Interviewer: The target is a bacteriocin immunity protein from Enterococcus, possibly one domain of it, and the binder is an 88-residue minibinder.

Target sequence: MKRSEKARLMMDQISQAYGTETVKHIPEIQELLLSNAKILEKSEDCGLVATRICKGLALYALSHTHDFPEVLADLHTQLKVEAVKYDATAMTALLLPIWF

Starting binder sequence: SVREEILRELREIREKGADFSPEMRELLRELERLVESSGGMSLEELARRIAREASRAAREHGFSPREQSIIEDFFRQQIERIAEAEAQ

Co-folded model of the target and the binder:
């Protein structure tokens, strides 16, 4: 799949989650998704964006035991394929500030 | 070095992690100590220890299967990246 086609698919996935009633009530997730959608729009760097979003979703899960929305679990599943493929430059993602 | 970067990140997470459960905060302290004492351990061995501790913590925190999978994937990805960096 071409870089631009991957970025378009990923933008659709992010947008679908962002538009749910569930996410409308979670400002932390709104900010996570919106900021990374802007990065994706400018850079088409799917590996970076998937890694950043999956990391943010994992941190949210760590803070909300037994209360993690299914729409966000679904988004994580959709994006983790690109996050797993993000290779040696992923050391940057390990070193990124957890709080964005 | 990679170890120094990981240690700095773990400290920052722990210091800013007011939202984390007490058990997860304690796990982060244990990981910090593990990294600090890892001088005789390969990064590959360190990564395997981090994975075991993360898996234990997810089960002990009572996280749902979906949450547990997300947390395990996060730590597994970090281990794979650490191992790749060491191979270079």
């Amino acid at each position: 799949m071409k870089r631009s086609e991957k970025a378009r698919l990923m933008m659709d996935q992010i947008s679908q989650a962002y538009g749910t009633e569930t996410v409308k009530h979670i400002p932390e997730i709104q900010e996570l998704l919106l900021s990374n959608a802007k990065i994706l729009e400018k850079s088409e760097d799917c590996g970076l964006v998937a890694t950043r979003i999956c990391k943010g979703l994992a941190l949210y899960a760590l803070s909300h035991t037994h209360d993690f929305p299914e729409v966000l679990a679904d988004l994580h599943t959709q994006l983790k394929v690109e996050a797993v493929k993000y290779d040696a430059t992923a050391m940057t993602a390990l070193l990124l500030p957890i709080w964005f | 070095s990679v170890r120094e970067e990981i240690l700095r990140e773990l400290r920052e997470i722990r210091e800013k992690g007011a939202d984390f459960s007490p058990e997860m905060r304690e796990l982060l302290r244990e990981l910090e100590r593990l990294v600090e004492s890892s001088g005789g351990m390969s990064l590959e061995e360190l990564a395997r220890r981090i994975a075991r501790e993360a898996s234990r913590a997810a089960r002990e925190h009572g996280f749902s299967p979906r949450e547990q999978s997300i947390i395990e994937d996060f730590f597994r990805q970090q281990i794979e990246r650490i191992a790749e960096a060491e191979a270079q």

Designer: Every structure and every effect on binding discussed here is a structure prediction model's reasonable guess; none of it has been measured.

Interviewer: Start with E67T + A85H. What do the old residues touch, and what is the expected affinity change?

Designer: Both sit in the binder's helix 4. Glu67 hydrogen-bonds to the backbone of the target's His66, Asp67 and Phe68, and rests against His66 and Phe68. Ala85 sits against the target's Met91. The expected change is none to speak of, so the starting design stays the best design so far. Thr67 now leans on Thr65 of the target, while His85 stays on Met91. Threonine is too short to replace all of glutamate's contacts, but any cost seems small or offset, and the pair can't be separated.

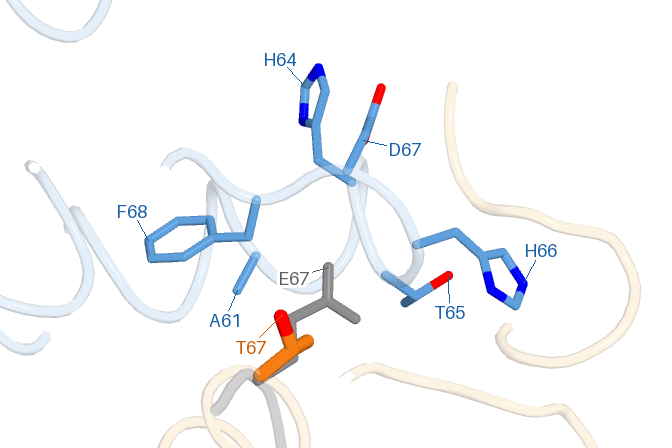
E67T in close-up, old side chain gray, new one orange and target residues blue, among them His66, Asp67 and Phe68. In every panel, a dashed line is a polar contact in that particular model; the text counts only contacts that most of the models share.

Interviewer: Next, I6A + E12K + F74I + Q78N. If this mutant were built, would it beat the best design so far?

Designer: Ile6 and Gln78 have no steady contact with the target, and Glu12 only brushes its Trp99. Phe74, in helix 4, is the one with real contacts: it lies against the target's Lys55 and Ala58. Probably not, the model says; the mutant is predicted to fall short, and it is set aside. The model gives no pose firm enough to read new contacts from. Losing the aromatic ring at 74 is a plausible cause, but four mutations came together and none can be singled out.

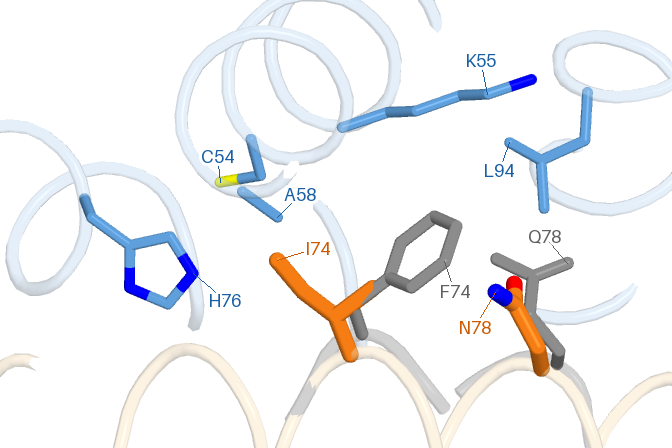
F74I and Q78N in close-up, with Lys55, Ala58 and His76 of the target.

Interviewer: I70S comes alone. How does its predicted binding compare with the best design so far?

Designer: Ile70 is in the middle of helix 4, set against the target's Ala58, Phe68, Ala73 and His76. The prediction is impaired binding relative to the reference, so isoleucine stays. No reliable pose comes back for the mutant. Serine is small and polar, so it probably can't fill the greasy space that isoleucine occupies.

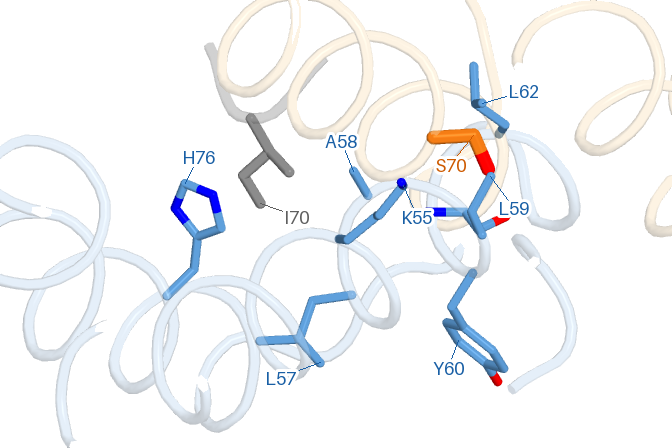
I70S laid onto the earlier design's pose, with Ala58, Leu62 and His76 of the target.

Interviewer: Briefly, then: R66H and binding?

Designer: Arg66, also in helix 4, forms salt bridges with the target's Glu70 and Asp74. It also hydrogen-bonds to the backbone of Ala73 and packs against that residue. The mutation is predicted to impair binding, and arginine is kept. Again the model doesn't settle on a trustworthy pose. Histidine is shorter and mostly uncharged at neutral pH, so it is likely a weak partner for two acidic residues.

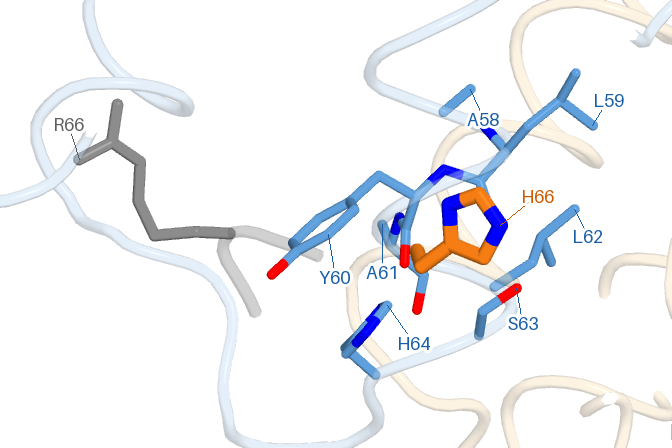
R66H laid onto the earlier design's pose, with Ala58, Leu62 and His64 of the target.

Interviewer: Would F74N disrupt binding to the target?

Designer: This is Phe74 again, the ring against the target's Lys55 and Ala58, now changed on its own. Yes, binding is predicted to be disrupted, and phenylalanine remains. The mutant has no dependable pose to inspect. Asparagine is polar and much smaller, so it presumably gives up the hydrophobic contact with Ala58 and the ring's cover over Lys55.

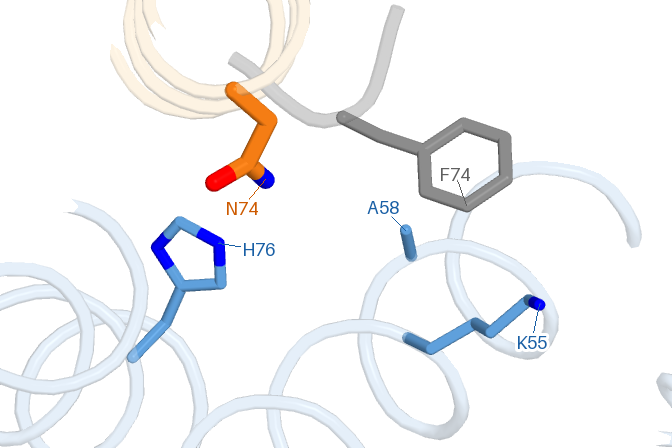
F74N laid onto the earlier design's pose, with Lys55, Ala58 and His76 of the target.

Interviewer: Back to position 67 with E67Q. What is the expected affinity change?

Designer: In the best design so far this is still glutamate, bonded to the backbone of the target's His66, Asp67 and Phe68. An increase is expected, and E67Q is carried forward. Gln67 hydrogen-bonds to the backbone of Ala61, His64 and Thr65 instead, and keeps its contact with Phe68. A likely reason is that glutamine has glutamate's length and hydrogen-bonding ability without a negative charge close to the target's Asp67.

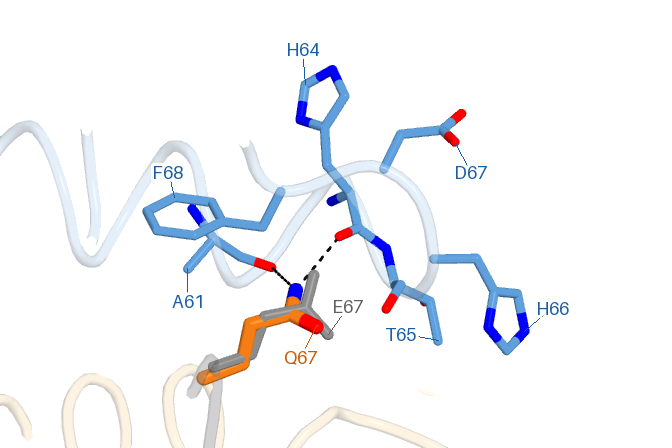
E67Q in close-up, with Ala61, His64, Thr65 and Phe68 of the target.

Interviewer: Now E9D + F20E + Q67V + R81F. If it were built, would it beat the best design so far?

Designer: Glu9, in helix 1, touches the target's Ile98. Phe20, in a loop, covers Leu62 and Ser63. Gln67 has the contacts just described. Arg81, in helix 4, packs on Thr92 and Ala93 and hydrogen-bonds to the backbone of Leu96, but sits near Lys55, a like charge. Probably not; the model expects the two to be even, so none of the four is kept. The pose shifts. Asp9 bonds to Trp99 and Glu20 to His64, Val67 rests on Thr65 and Phe68, and Phe81 on Ala93, while the binder's Lys16 loses Trp99. Gains and losses may cancel, but the group hides each mutation's share.

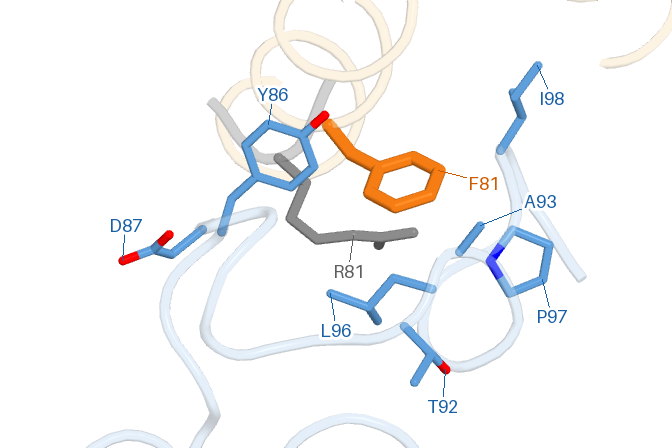
R81F in close-up, with Thr92, Ala93 and Leu96 of the target.

Interviewer: What about R81H by itself, relative to the best design so far?

Designer: The old residue is the same Arg81, with its contacts on Thr92, Ala93 and the Leu96 backbone, and Lys55 uncomfortably near. Predicted binding is comparable to the reference, so arginine stays for now. His81 moves onto the target's Met91, and Glu9 of the binder loses its contact with Ile98. Relief from the like charge may roughly pay for the lost contacts.

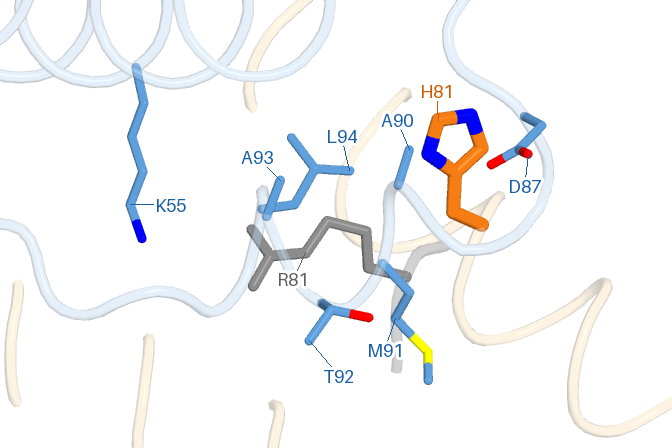
R81H in close-up, with Lys55, Met91, Thr92 and Ala93 of the target.

Interviewer: Briefly, M24V and binding?

Designer: Met24 is in helix 2 and packs on the target's Leu62. The mutation is predicted to improve binding, and M24V joins the best design so far. Val24 touches the same Leu62. Both side chains are hydrophobic, so the match in character is kept, but the listed contacts don't explain the gain.

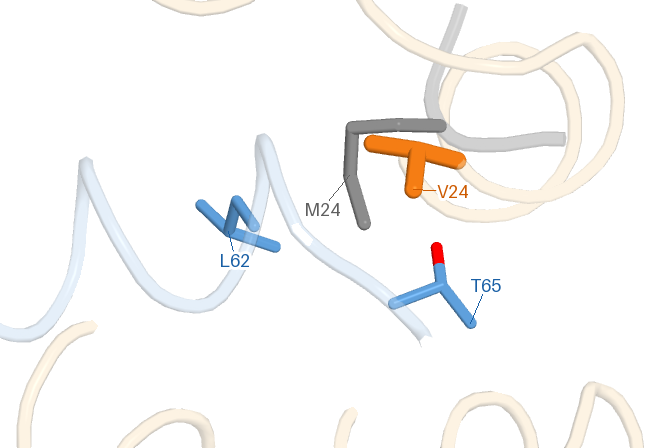
M24V in close-up, with Leu62 and Thr65 of the target.

Interviewer: Would F63G + F74L disrupt binding?

Designer: Phe63, in the loop before helix 4, packs on the target's Leu62 and Thr65. Phe74 lies on Lys55 and Ala58 as before. Yes, and badly, according to the prediction; the mutant is dropped. Gly63 hardly grazes Thr65, and Leu74 keeps only Ala58. The pose shifts, and new contacts appear elsewhere: Glu9 with Lys55, Ile13 with Leu59 and His61 with Thr65. They don't seem to make up for two missing aromatic rings, though the share of each ring is unknown.

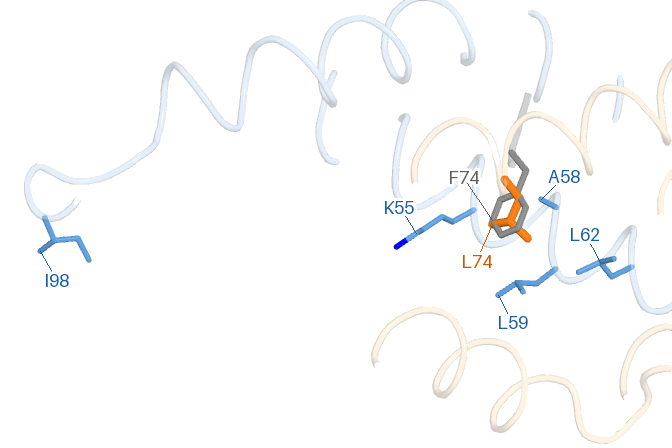
F74L in close-up, with Lys55, Ala58 and Leu59 of the target.

Interviewer: E80K reverses a charge. What is the expected affinity change?

Designer: Glu80 is in helix 4 and has no steady contact with the target. None to speak of, by the prediction, and glutamate stays. Lys80 finds no steady partner either, which fits a flat result.

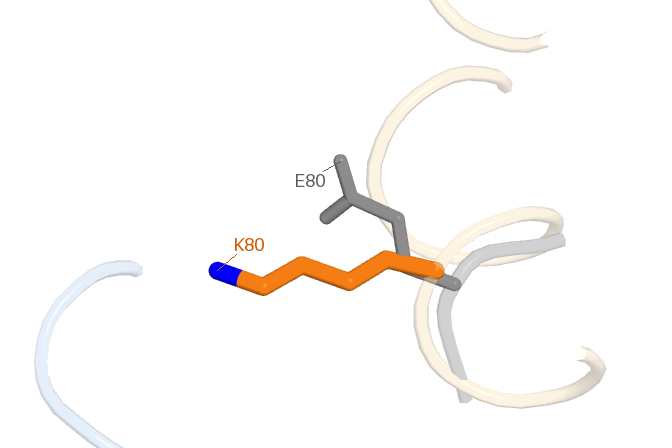
E80K in close-up, with no target residue near enough to be drawn.

Interviewer: Suppose R66K + Q77N were built. Would it beat the best design so far?

Designer: Arg66 still pairs with the target's Glu70 and Asp74, and hydrogen-bonds to Thr77 and to the backbone of Ala73. The binder's Gln77 lightly touches Ala83 and Val84. Most likely not; it is predicted to fall far short, and both old residues stay. Lys66 keeps the salt bridge with Glu70 and some packing on Ala73, but loses Asp74 and the hydrogen bonds. Asn77 just brushes Asp87. Lysine has the positive charge but fewer hydrogen-bonding groups than arginine, which may account for much of the loss, although Q77N could contribute.

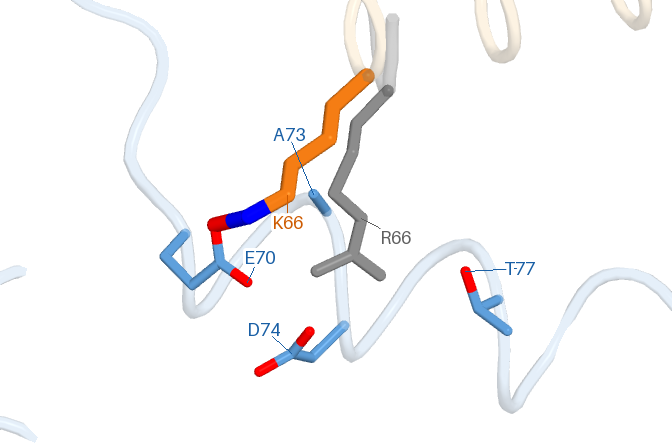
R66K in close-up, with Glu70, Ala73, Asp74 and Thr77 of the target.

Interviewer: And F75K + Q88E, relative to the best design so far?

Designer: Phe75, in helix 4, makes only slight contact with the target's Leu62. Gln88, at the binder's tail end, has no steady contact. Binding is predicted to be severely impaired, so neither mutation is kept. No pose is clear enough to interpret. A charged lysine is a poor match for Leu62, but so slight a contact doesn't explain so large a loss, and the two mutations aren't separated.

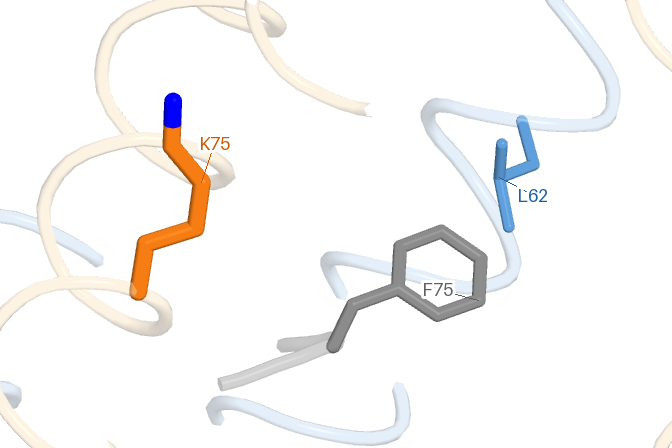
F75K laid onto the earlier design's pose, with Leu62 of the target.

Interviewer: Briefly, Q67Y and binding?

Designer: Gln67 hydrogen-bonds to the backbone of the target's Ala61, His64 and Thr65, and packs on Phe68. The mutation is predicted to impair binding heavily, and glutamine stays. Tyr67 keeps the bond to Ala61's backbone and gains contact with Thr65, but loses His64 and Phe68. The pose shifts: the binder's Ser21 picks up Thr65, while Phe63 loses Leu62. Tyrosine's bulk probably doesn't fit where the slimmer glutamine does.

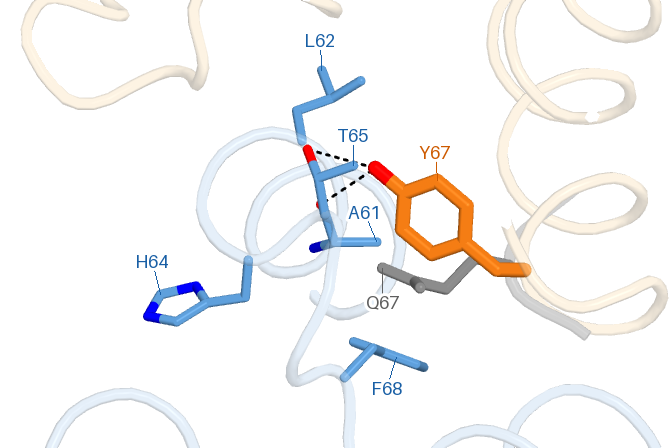
Q67Y in close-up, with Ala61, His64, Thr65 and Phe68 of the target.

Interviewer: Would E86H disrupt binding?

Designer: Glu86 is near the end of helix 4 and has no steady contact with the target. No; the model predicts that it enhances binding, and E86H is carried forward. His86 has no steady contact either, so the contacts leave the gain unexplained.

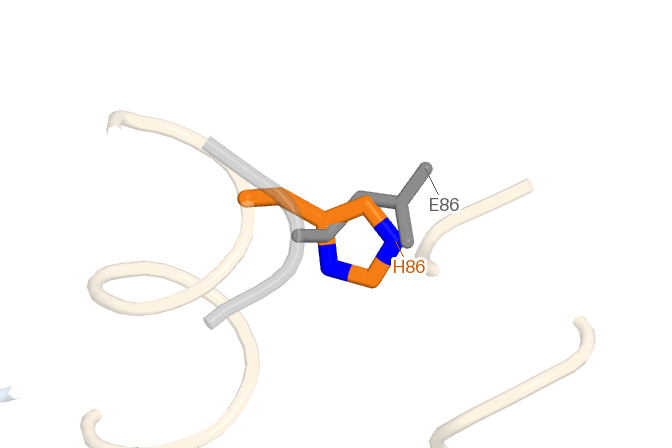
E86H in close-up, with no target residue near enough to be drawn.

Interviewer: R48E + R81H brings histidine back at 81. What is the expected affinity change?

Designer: Arg48, in helix 3, has no steady contact. Arg81 now packs on the target's Ala93, still near the like charge of Lys55. An increase is expected, and both mutations are kept. Glu48 touches nothing steadily, His81 packs on Ala88, and Gln67 gains a hydrogen bond to Thr65's backbone. Easing the repulsion from Lys55 may help, but R81H alone came out even in an earlier background, so the credit stays open.

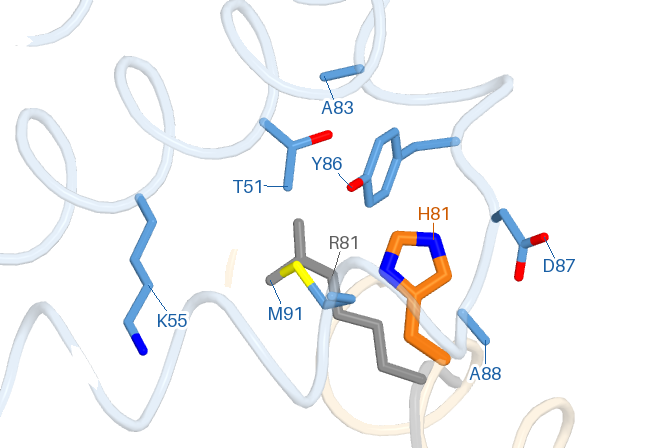
R81H in close-up, with Lys55, Ala88 and Met91 of the target.

Interviewer: Now E9D + A47K + S69T + E80K. If built, would this mutant beat the best design so far?

Designer: Glu9 grazes the target's Lys55 and Trp99, and Ser69, in helix 4, grazes Lys80. Ala47, in helix 3, and Glu80 have no steady contact. Most likely yes, the model predicts, and all four are carried forward. Asp9 now grazes Ile98, Thr69 still grazes Lys80, and Lys47 touches nothing steadily. The binder's Lys80 hydrogen-bonds to the backbone of Tyr86. Elsewhere, Phe74 gains Leu59, while Gln78 and His81 gain Lys55. The new Lys80 bond may help, but E80K alone came out even earlier, and the group can't be untangled.

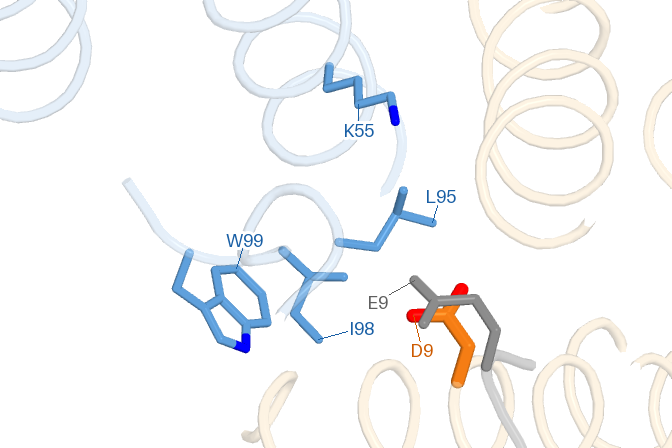
E9D in close-up, with Lys55, Ile98 and Trp99 of the target.

Interviewer: So which design is the overall best?

Designer: This last mutant, predicted to bind far better than the start. It carries E9D, M24V, A47K, R48E, E67Q, S69T, E80K, R81H and E86H.

Final binder sequence: SVREEILRDLREIREKGADFSPEVRELLRELERLVESSGGMSLEELKERIAREASRAAREHGFSPRQQTIIEDFFRQQIKHIAEAHAQ

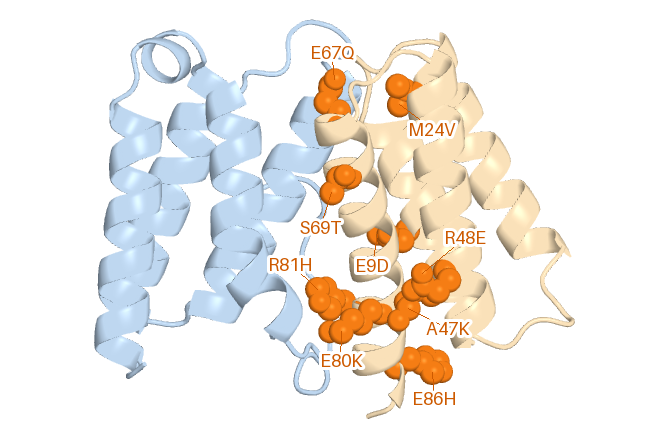
The whole complex, target pale blue and binder pale orange, with side chains that differ from the start as orange spheres.

Interviewer: What does this target want from a binder?

Designer: The predictions favor a helix 4 that carries most of the interface. At 66 they favor arginine, facing the target's Asp74, the Ala73 backbone and Thr77. Histidine falls short there, and so does lysine, though lysine came with Q77N. At 70 they favor a greasy side chain such as isoleucine, among Ala58, Phe68, Ala73 and His76; serine does worse. At 74 they favor phenylalanine over Lys55, Ala58 and Leu59. Asparagine alone does worse, and isoleucine and leucine both appear in losing groups.

Interviewer: And position 67?

Designer: A slim, neutral, polar side chain. Glutamine reaches the backbone of Ala61, His64 and Thr65 and beats glutamate in the predictions, while tyrosine is much worse. Threonine and valine appear only in groups that come out even.

Interviewer: What about the rest of the surface?

Designer: Leu62 wants hydrophobic company: valine at 24 is predicted to beat methionine, and Phe20, Phe63 and Ile71 also touch it. Phe63 and Phe75 are best left alone, since replacing either coincides with a large predicted loss, though never in isolation. Near Lys55, histidine at 81 is tolerated and may help in place of arginine.

Interviewer: What should a designer avoid?

Designer: Small or polar residues at 70 and 74, anything but arginine at 66 on present evidence, and bulk at 67. Some caution is due as well: E86H is predicted to help without touching the target, so contacts alone don't account for every gain.